# Mutating a Nanobody against an Alanine-Rich Helical Surface

The target here is a bacterial Dabb family protein, and the binder is a nanobody, a single antibody domain that reaches its target mainly through three loops, CDR1 to CDR3. The chemical problem is one of texture. Much of the site is helix surface studded with alanines, which offer small greasy patches and little to grip. Around them sit larger hydrophobic residues, a few polar ones and an acidic one. A binder has to cover the greasy parts closely while still satisfying the polar groups nearby.

All the structures and changes in binding below were computed, not measured. Whether any of these designs binds in reality is unknown.

Target sequence: MPIRHLVLLKFKPEVSAQQQAELEHAFCALQDAIADVISLEWGRNNSPEGLVKGFTHCFNLTFADDTGRARYLPHPVHQAFVAQLKPALDDVLVFDYTV

Starting nanobody: QVQLQESGGGLVQAGGSLRLSCAASGSTSRIALTGWYRQAPGKEREFVAAIFRNGVILYADSVKGRFTISRDNAKNTVYLQMNSLKPEDTAVYYCAVRVKGRTHEEYWGQGTQVTVSS

The two are predicted to dock like this:
Amino acid sequence: MPIRHLVLLKFKPEVSAQQQAELEHAFCALQDAIADVISLEWGRNNSPEGLVKGFTHCFNLTFADDTGRARYLPHPVHQAFVAQLKPALDDVLVFDYTV
Amino acid sequence: QVQLQESGGGLVQAGGSLRLSCAASGSTSRIALTGWYRQAPGKEREFVAAIFRNGVILYADSVKGRFTISRDNAKNTVYLQMNSLKPEDTAVYYCAVRVKGRTHEEYWGQGTQVTVSS
Repeated sequence: MPIRHLVLLKFKPEVSAQQQAELEHAFCALQDAIADVISLEWGRNNSPEGLVKGFTHCFNLTFADDTGRARYLPHPVHQAFVAQLKPALDDVLVFDYTV
Repeated sequence: QVQLQESGGGLVQAGGSLRLSCAASGSTSRIALTGWYRQAPGKEREFVAAIFRNGVILYADSVKGRFTISRDNAKNTVYLQMNSLKPEDTAVYYCAVRVKGRTHEEYWGQGTQVTVSS
């Protein structure tokens, strides 16, 4: 059963637009490094309702099943990316569900 | 098909430097990333660094600040500059490429030995 892996990002206020762009490109690059990422789409939060809570980015990854996700999470390229991403974040929200 | 040739390994004293090269030949136009990996005796192969087609670079925490990956597109060659080498950096170093396509193919070099003496 396919899994959607949604990652919402809240960046620290000192993280520049250029630094955000670099991290966006790095996140997108994971699909080239890790075969288990079937698809990746993302966008900036444009919700008009005033309920965004400072989360400006959402990345939506798809895995074929829980085994694919289990290989992705400890994958060394993913871990190297997380080490680069984590210092730039005030918060992160992860929401996974089965399709 | 992509063929990879590593070079630049050898014996060096702790604190020294080496530069590894990974020359790619064959069908190189679809290479999405080039990575360096290493395997010490009795250990599993571990990620060292990667450079992506779009210019993204990632490092393992254990080498960040000491190693620098770079690319010369004219020579189809990726380099790993290794500074401040430690005995724990001793390993066989492999380059690998992933090729973008329907199945995301990987190609590996044969490896080059790096030995760091104390």

Residues are numbered sequentially along each chain, not by an antibody scheme.

In the starting model, the nanobody's CDR2 did much of the greasy work. Its Phe52 lay against the target's Ala29 and Ala33, Val56 against His25 and Ala26, and Leu58 against Ala80 and Phe81. Framework residue Phe47 covered the target's Pro76, Val77 and Ala80. From CDR1, Ala32 met the target's Asp32 and Leu33 met its Ala33. From CDR3, the side chain of Arg98 hydrogen-bonded to the target's backbone at Asp32 and Ala33, and Lys100 formed a salt bridge with Asp32.

Each mutant below was built on the incumbent, the best design so far, and compared with it. The starting nanobody was the first incumbent.

## 1. I57Y

Ile57 sits in CDR2, at the edge of the interface, where it made only glancing contact with the target's Gln84. The mutation replaced it with a larger, aromatic tyrosine.

Predicted affinity class for I57Y: compromised. The incumbent stayed as it was.

Tyr57 made no more of Gln84 than isoleucine had. Elsewhere, the binder's His104 moved against the target's Ala35. These contacts don't account for the loss.

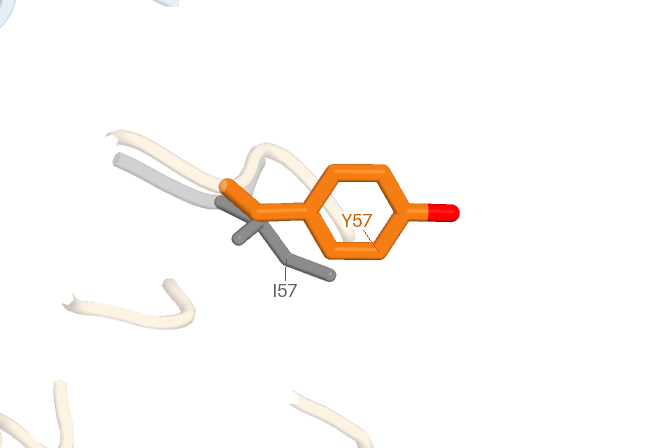
I57Y in close-up, with the old side chain in gray and the new one in orange; no target residue, which would be blue, is close enough to be drawn. In every panel, a dashed line is a polar contact in that particular model; only those that persist from model to model count as bonds in the text.

## 2. A32V + V56A

This mutant paired two mutations. In CDR1, Ala32, which touched the target's Asp32, became the bulkier valine. In CDR2, Val56, which lay against the target's His25 and Ala26, became the smaller alanine.

The binder with A32V + V56A was predicted to bind the target more avidly than the incumbent. Both mutations were carried forward.

Val32 still touched Asp32, and Ala56 still touched His25 and Ala26. The new feature was a hydrogen bond from the side chain of the binder's Asn54 to the target's backbone at His25. Trimming position 56 may have made room for it, but the pair alone can't show which mutation mattered.

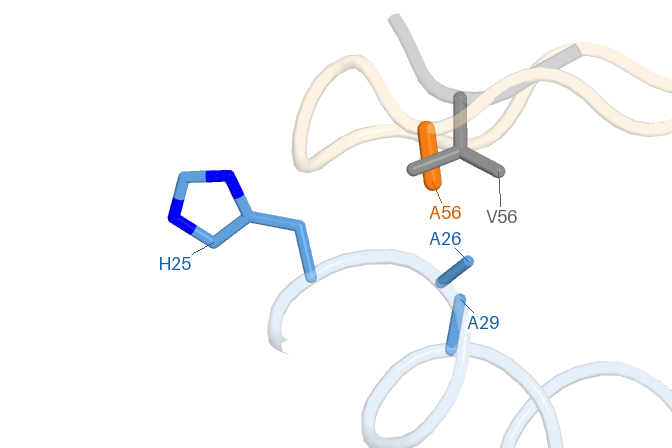
The V56A half of the mutant, beside the target's His25, Ala26 and Ala29.

## 3. N54A

Asn54, in CDR2, was the residue whose side chain had just gained that hydrogen bond to the backbone of the target's His25. The mutation cut it back to alanine.

Our model estimated that N54A greatly diminished binding, so Asn54 stayed.

Ala54 had no steady contact with the target. The binder's Leu58 also lost its contact with the target's Ala80, while His104 gained one with Ala35. The likely reason is simple: alanine's side chain can't form hydrogen bonds, so the link to His25 went unreplaced.

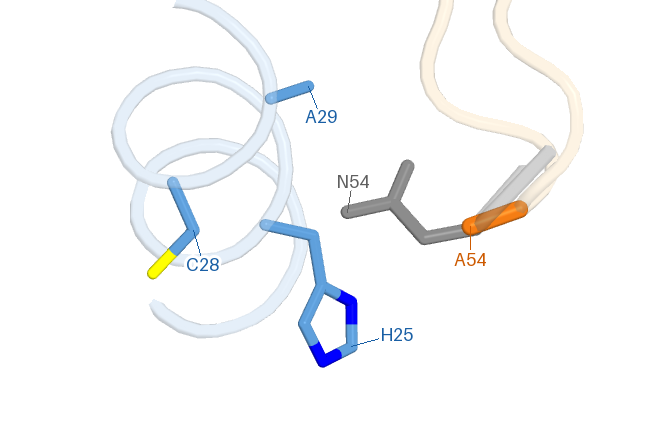
N54A, near the target's His25, Cys28 and Ala29.

## 4. F52P

Phe52, in CDR2, spread its aromatic ring over the target's Ala29 and Ala33. The mutation put the smaller, ringless proline there.

F52P was scored by computation. Predicted verdict: a large loss. Phe52 was kept.

The model couldn't place this mutant reliably, so it offers no new contacts to read. Proline probably covers less of the alanine surface than phenylalanine does.

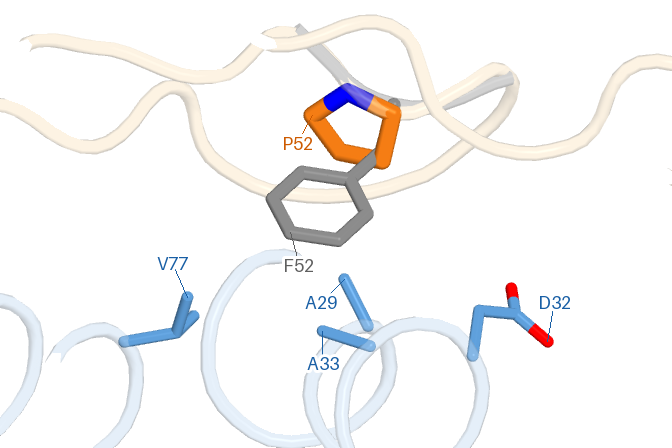
F52P laid onto the earlier design's pose, near the target's Ala29, Asp32, Ala33 and Val77.

## 5. V32M + N54Q

Two positions changed together. Val32 in CDR1, in contact with the target's Asp32, became the longer methionine. Asn54 in CDR2, hydrogen-bonded to the backbone at His25, became glutamine, which keeps the amide group but holds it on a longer side chain.

With V32M + N54Q, predicted binding weakened sharply, and neither mutation was kept.

No dependable pose emerged. The extra length at position 54 may have misplaced the amide, but the two mutations were never separated, so neither can be blamed.

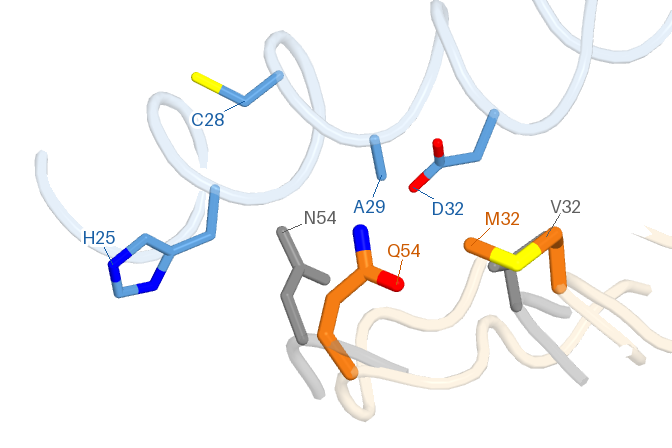
N54Q and V32M, near the target's His25, Cys28, Ala29 and Asp32.

## 6. R98F

Arg98, in CDR3, used its side chain to hydrogen-bond to the target's backbone at Asp32 and Ala33. The mutation swapped this long, positively charged residue for a greasy aromatic one.

Introducing R98F was predicted to lower binding to the target by a wide margin. Arg98 remained.

Phe98 only grazed the target's Ala33 and His75. Nearby, the binder's Phe52 gained contact with Val77, but Phe47 lost both Pro76 and Val77. A phenylalanine side chain can't replace arginine's hydrogen bonds, which is the probable cause.

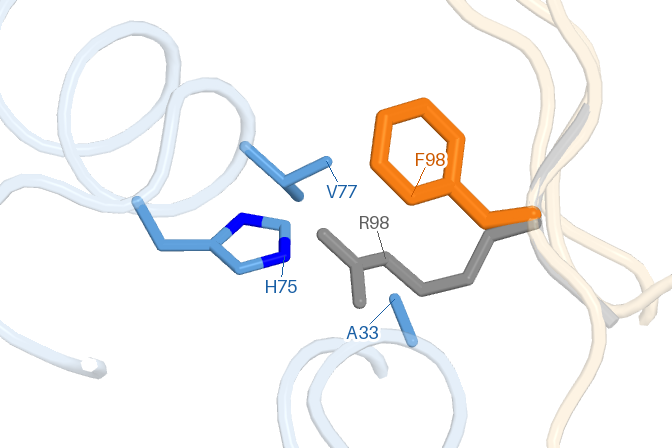
R98F in its new pose with the old binder laid over it, near the target's Ala33, His75 and Val77.

## 7. L58E

Leu58, in CDR2, rested on the target's Ala80 and Phe81, a distinctly greasy spot. The mutation gave it a negatively charged glutamate.

Predicted affinity class for L58E: severely compromised. The incumbent kept its leucine.

The model found no trustworthy pose. A charged side chain is likely a poor partner for alanine and phenylalanine, which can't repay the cost of stripping away its water.

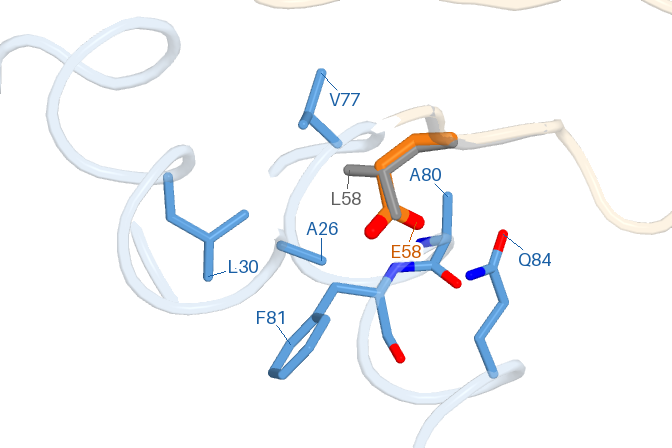
L58E laid onto the earlier design's pose, near the target's Ala26, Leu30, Val77, Ala80, Phe81 and Gln84.

## 8. V32R + L33K

Both mutations fell in CDR1 and added positive charge. Val32, touching the target's Asp32, became arginine. Leu33, touching the target's Ala33, became lysine.

The binder with V32R + L33K was predicted to bind the target far less avidly than the incumbent, which went forward unchanged.

Again the pose was unreliable. Arginine might have been expected to suit the acidic Asp32, but lysine's charge has no obvious partner in Ala33. That may have hurt the pair, though the two effects can't be told apart.

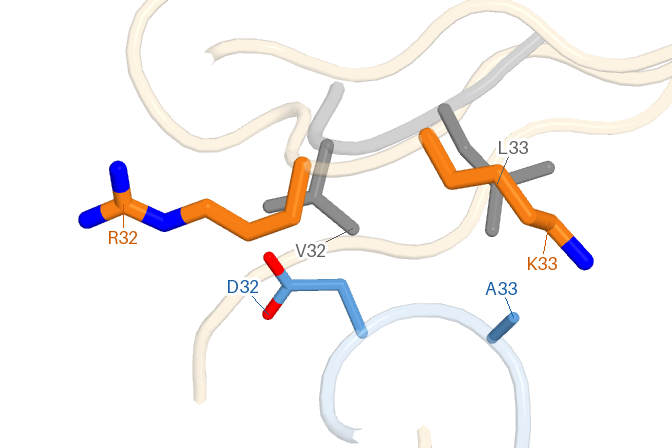
L33K and V32R, near the target's Asp32 and Ala33.

## 9. L58F

Position 58 changed again, this time from leucine to the larger, still greasy phenylalanine. Leu58 had covered the target's Ala80 and Phe81.

Our model estimated that L58F greatly diminished binding, so leucine stayed.

Phe58 actually touched more of the target: Ala26, Leu30, Val77, Ala80 and Phe81. The binder's Phe52 gained Asp32 and Val77, and the backbone of Ile57 hydrogen-bonded to Gln84. In exchange, Phe47 lost Ala80 and Ala56 lost His25. The bulkier ring may have pushed its neighbours out of place, but the contact list alone doesn't explain so large a drop.

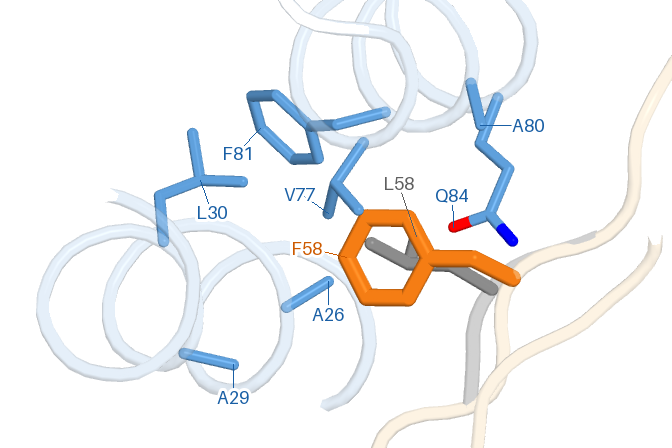
L58F, near the target's Ala26, Ala29, Leu30, Val77, Ala80, Phe81 and Gln84.

## 10. F52L + A56R

This mutant altered two CDR2 positions. Phe52, on the target's Ala29 and Ala33, became leucine, which is greasy but has no ring. Ala56, on His25 and Ala26, became the long, charged arginine.

F52L + A56R was scored by computation. Predicted verdict: a large loss. Neither mutation was carried forward.

The model gave no pose worth interpreting. Arginine may simply be too big for a place that alanine filled, but leucine came with it, and the blame can't be divided.

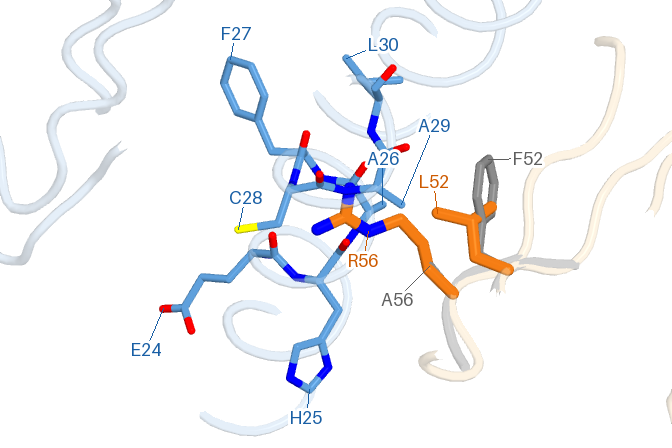
A56R and F52L laid onto the earlier design's pose, near target residues Glu24 to Leu30.

## 11. A56V

This mutation returned position 56 to the starting valine while leaving Val32 in place. The incumbent's Ala56 touched the target's His25 and Ala26.

With A56V, predicted binding weakened, and alanine stayed.

Val56 touched His25, Ala26 and also Ala29, yet Asn54 lost its hydrogen bond to the backbone at His25, and Leu58 lost Ala80. Valine's extra bulk probably disturbed these neighbours. The result also isolates part of the earlier pair: with Val32 present, alanine at 56 was predicted to be better than valine.

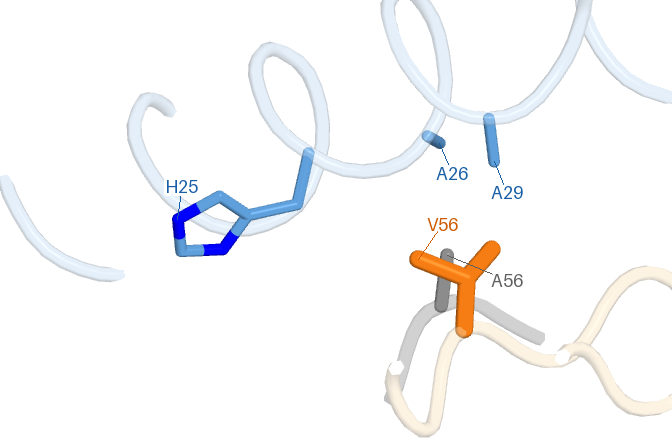
A56V, near the target's His25, Ala26 and Ala29.

## 12. H104Y

His104, in CDR3, had no steady contact with the target in the incumbent. The mutation replaced it with tyrosine, which combines an aromatic ring with a hydroxyl group.

Introducing H104Y was predicted to raise binding to the target. It joined A32V and V56A in the incumbent.

Tyr104 both hydrogen-bonded to the target's Asp32 and lay against it, while the binder's Phe47 gave up Ala80. The hydroxyl probably helped by giving the acidic residue a polar partner.

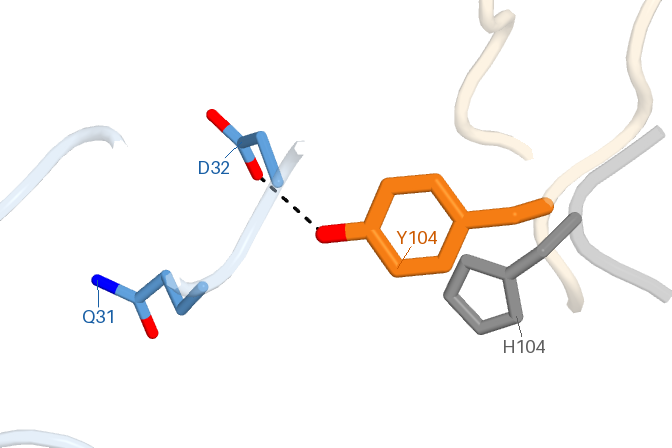
H104Y, near the target's Gln31 and Asp32.

## 13. N54D

Asn54, whose side chain hydrogen-bonded to the target's backbone at His25, became aspartate. The two are similar in size, but aspartate carries a negative charge.

Predicted affinity class for N54D: severely compromised. Asparagine was retained.

Asp54 stayed close to the target's His25, touching it and hydrogen-bonding to it, with a further hydrogen bond from its own backbone. The binder's Phe47 regained Ala80, the backbone of Tyr59 hydrogen-bonded to Gln84, and Leu58 lost Ala80. On paper this looks like a richer interface, so the contacts don't explain the loss.

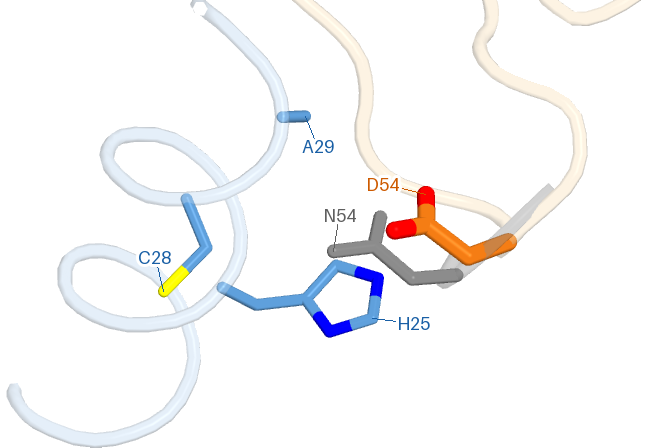
N54D, near the target's His25, Cys28 and Ala29.

## 14. L33W

Leu33, in CDR1, sat against the target's Ala33. The mutation put tryptophan, the largest side chain, in its place.

The binder with L33W was predicted to bind the target far less avidly than the incumbent, and leucine stayed.

Trp33 still touched Ala33. The binder's Phe47 gained Ala80, and Arg98 gained Ala35. With no contact lost, sheer bulk is a plausible culprit, but only a tentative one.

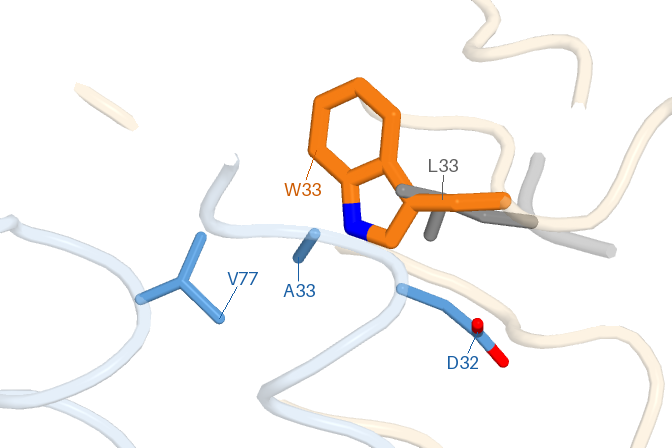
L33W, near the target's Asp32, Ala33 and Val77.

## 15. Y104L

Tyr104 hydrogen-bonded to the target's Asp32 and lay against it. The mutation to leucine kept a sizeable greasy side chain but removed the hydroxyl.

Our model estimated that Y104L diminished binding, so tyrosine stayed.

Leu104 still touched Asp32 but couldn't hydrogen-bond to it. The binder's Arg98 also lost its hydrogen bond to the backbone there. Greasy contact alone was probably a poor substitute beside an acidic residue.

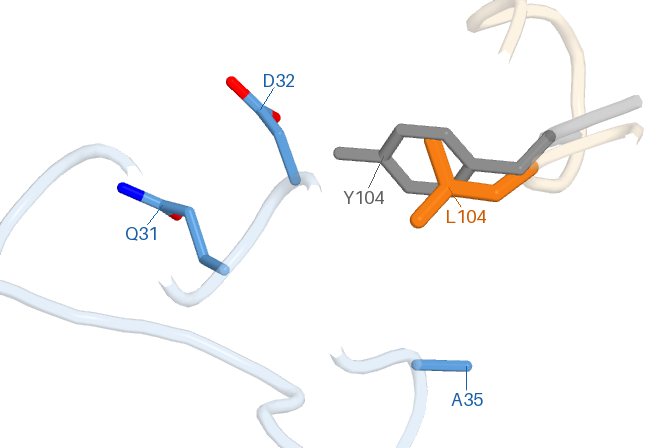
Y104L, near the target's Gln31, Asp32 and Ala35.

## 16. F52V + R98F

Here Phe52, on the target's Ala29 and Ala33, became the smaller valine. Arg98, which touched Ala33 and hydrogen-bonded to the backbone at Asp32 and Ala33, became phenylalanine.

F52V + R98F was scored by computation. Predicted verdict: a large loss. The incumbent kept both original residues.

Val52 held on to Ala29 only, and Phe98 merely brushed Ala33. The binder gained a salt bridge from Arg53 to Asp32, a hydrogen bond from the backbone of Asn54 to His25, and contact between Phe47 and Ala80. However, Tyr104 lost Asp32 entirely, and Ala56 lost Ala26. R98F had already fared badly alone, in an earlier incumbent; the share due to F52V remains unknown.

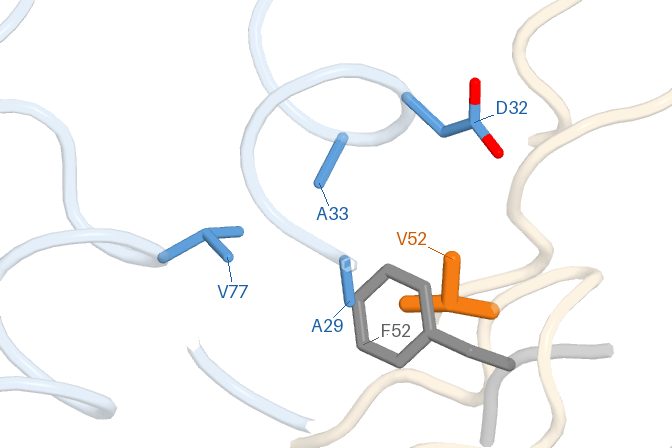
The F52V half of the mutant, near the target's Ala29, Asp32, Ala33 and Val77.

## 17. L33M

Leu33, against the target's Ala33, became methionine, a greasy residue that is unbranched and more flexible.

With L33M, predicted binding improved, and the mutation was carried forward.

Met33 touched the same Ala33 and no contact changed elsewhere. The more flexible side chain may have settled better on the surface, but the contacts don't show it.

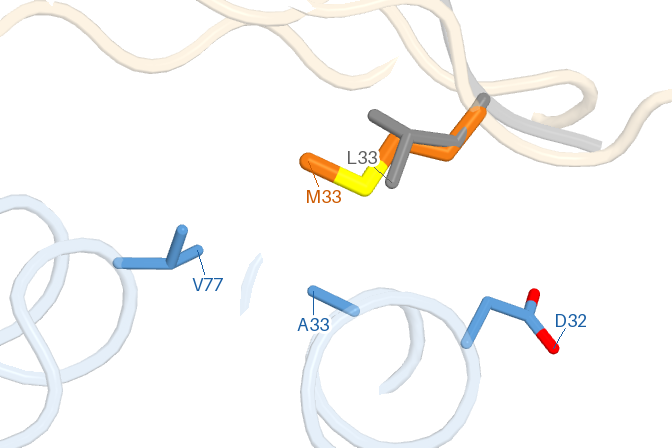
L33M, near the target's Asp32, Ala33 and Val77.

## 18. F52Y

Phe52 still covered the target's Ala29 and Ala33. Tyrosine keeps the ring and adds a hydroxyl.

Introducing F52Y was predicted to lower binding to the target by a wide margin, so phenylalanine stayed.

The model again gave no reliable pose. The added polar group may sit poorly against an alanine surface.

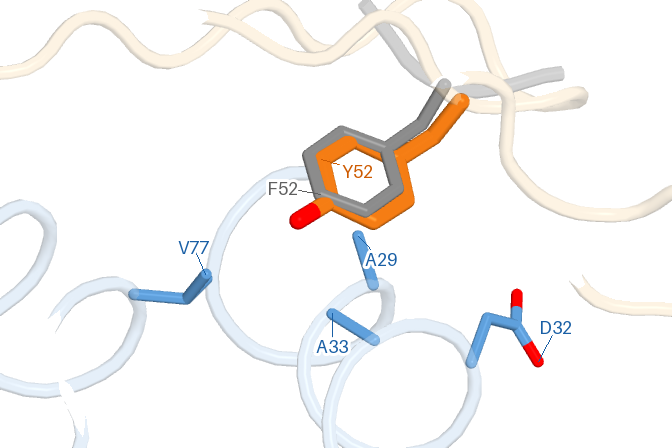
F52Y, near the target's Ala29, Asp32, Ala33 and Val77.

## The best design

The overall best was the L33M mutant, which carried A32V + L33M + V56A + H104Y. It was predicted to bind far better than the starting nanobody, with a confidently modelled interface.

Final nanobody: QVQLQESGGGLVQAGGSLRLSCAASGSTSRIVMTGWYRQAPGKEREFVAAIFRNGAILYADSVKGRFTISRDNAKNTVYLQMNSLKPEDTAVYYCAVRVKGRTYEEYWGQGTQVTVSS

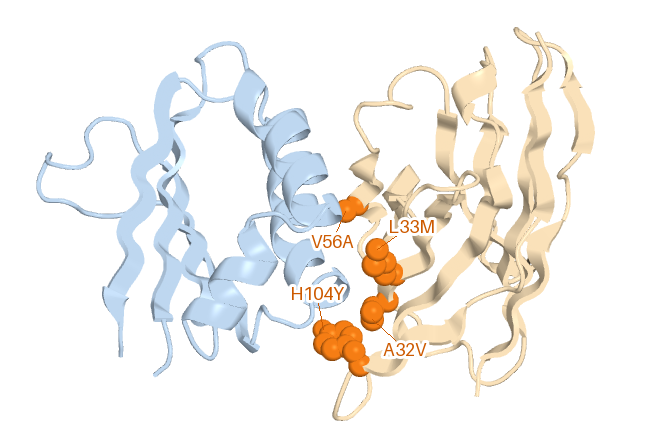
The whole final complex, with the target in pale blue, the binder in pale orange, and the side chains that differ from the start as orange spheres.

## What this target wants from a binder

The predictions favor a greasy, well-fitted CDR2. Position 52 wants phenylalanine over the target's Ala29 and Ala33: proline and tyrosine each lost alone, while leucine and valine lost only in pairs. Position 58 wants leucine against Ala80 and Phe81, since both a charge and a larger ring cost dearly. Position 56 favors small alanine over valine near His25 and Ala26. Between them, Asn54 is best left alone; alanine and aspartate both did much worse, and glutamine failed only in company.

Around the target's Asp32, the predictions favor polar reach from CDR3. Arg98 should keep its hydrogen bonding to the backbone, and Tyr104, which in the final model bonds to Asp32 and to the backbone at Gln31, was preferred to histidine and leucine.

In CDR1, position 33 favors flexible, greasy methionine over leucine, and tryptophan looks too large. Valine at 32 is less certain, because it was never tested apart from other changes. Phe47 covers Pro76 and Val77 but was never mutated, so its importance is only inferred.

Above all, the predictions warn against judging a mutation by its contact count: L58F and N54D both gained contacts and were still expected to bind far worse.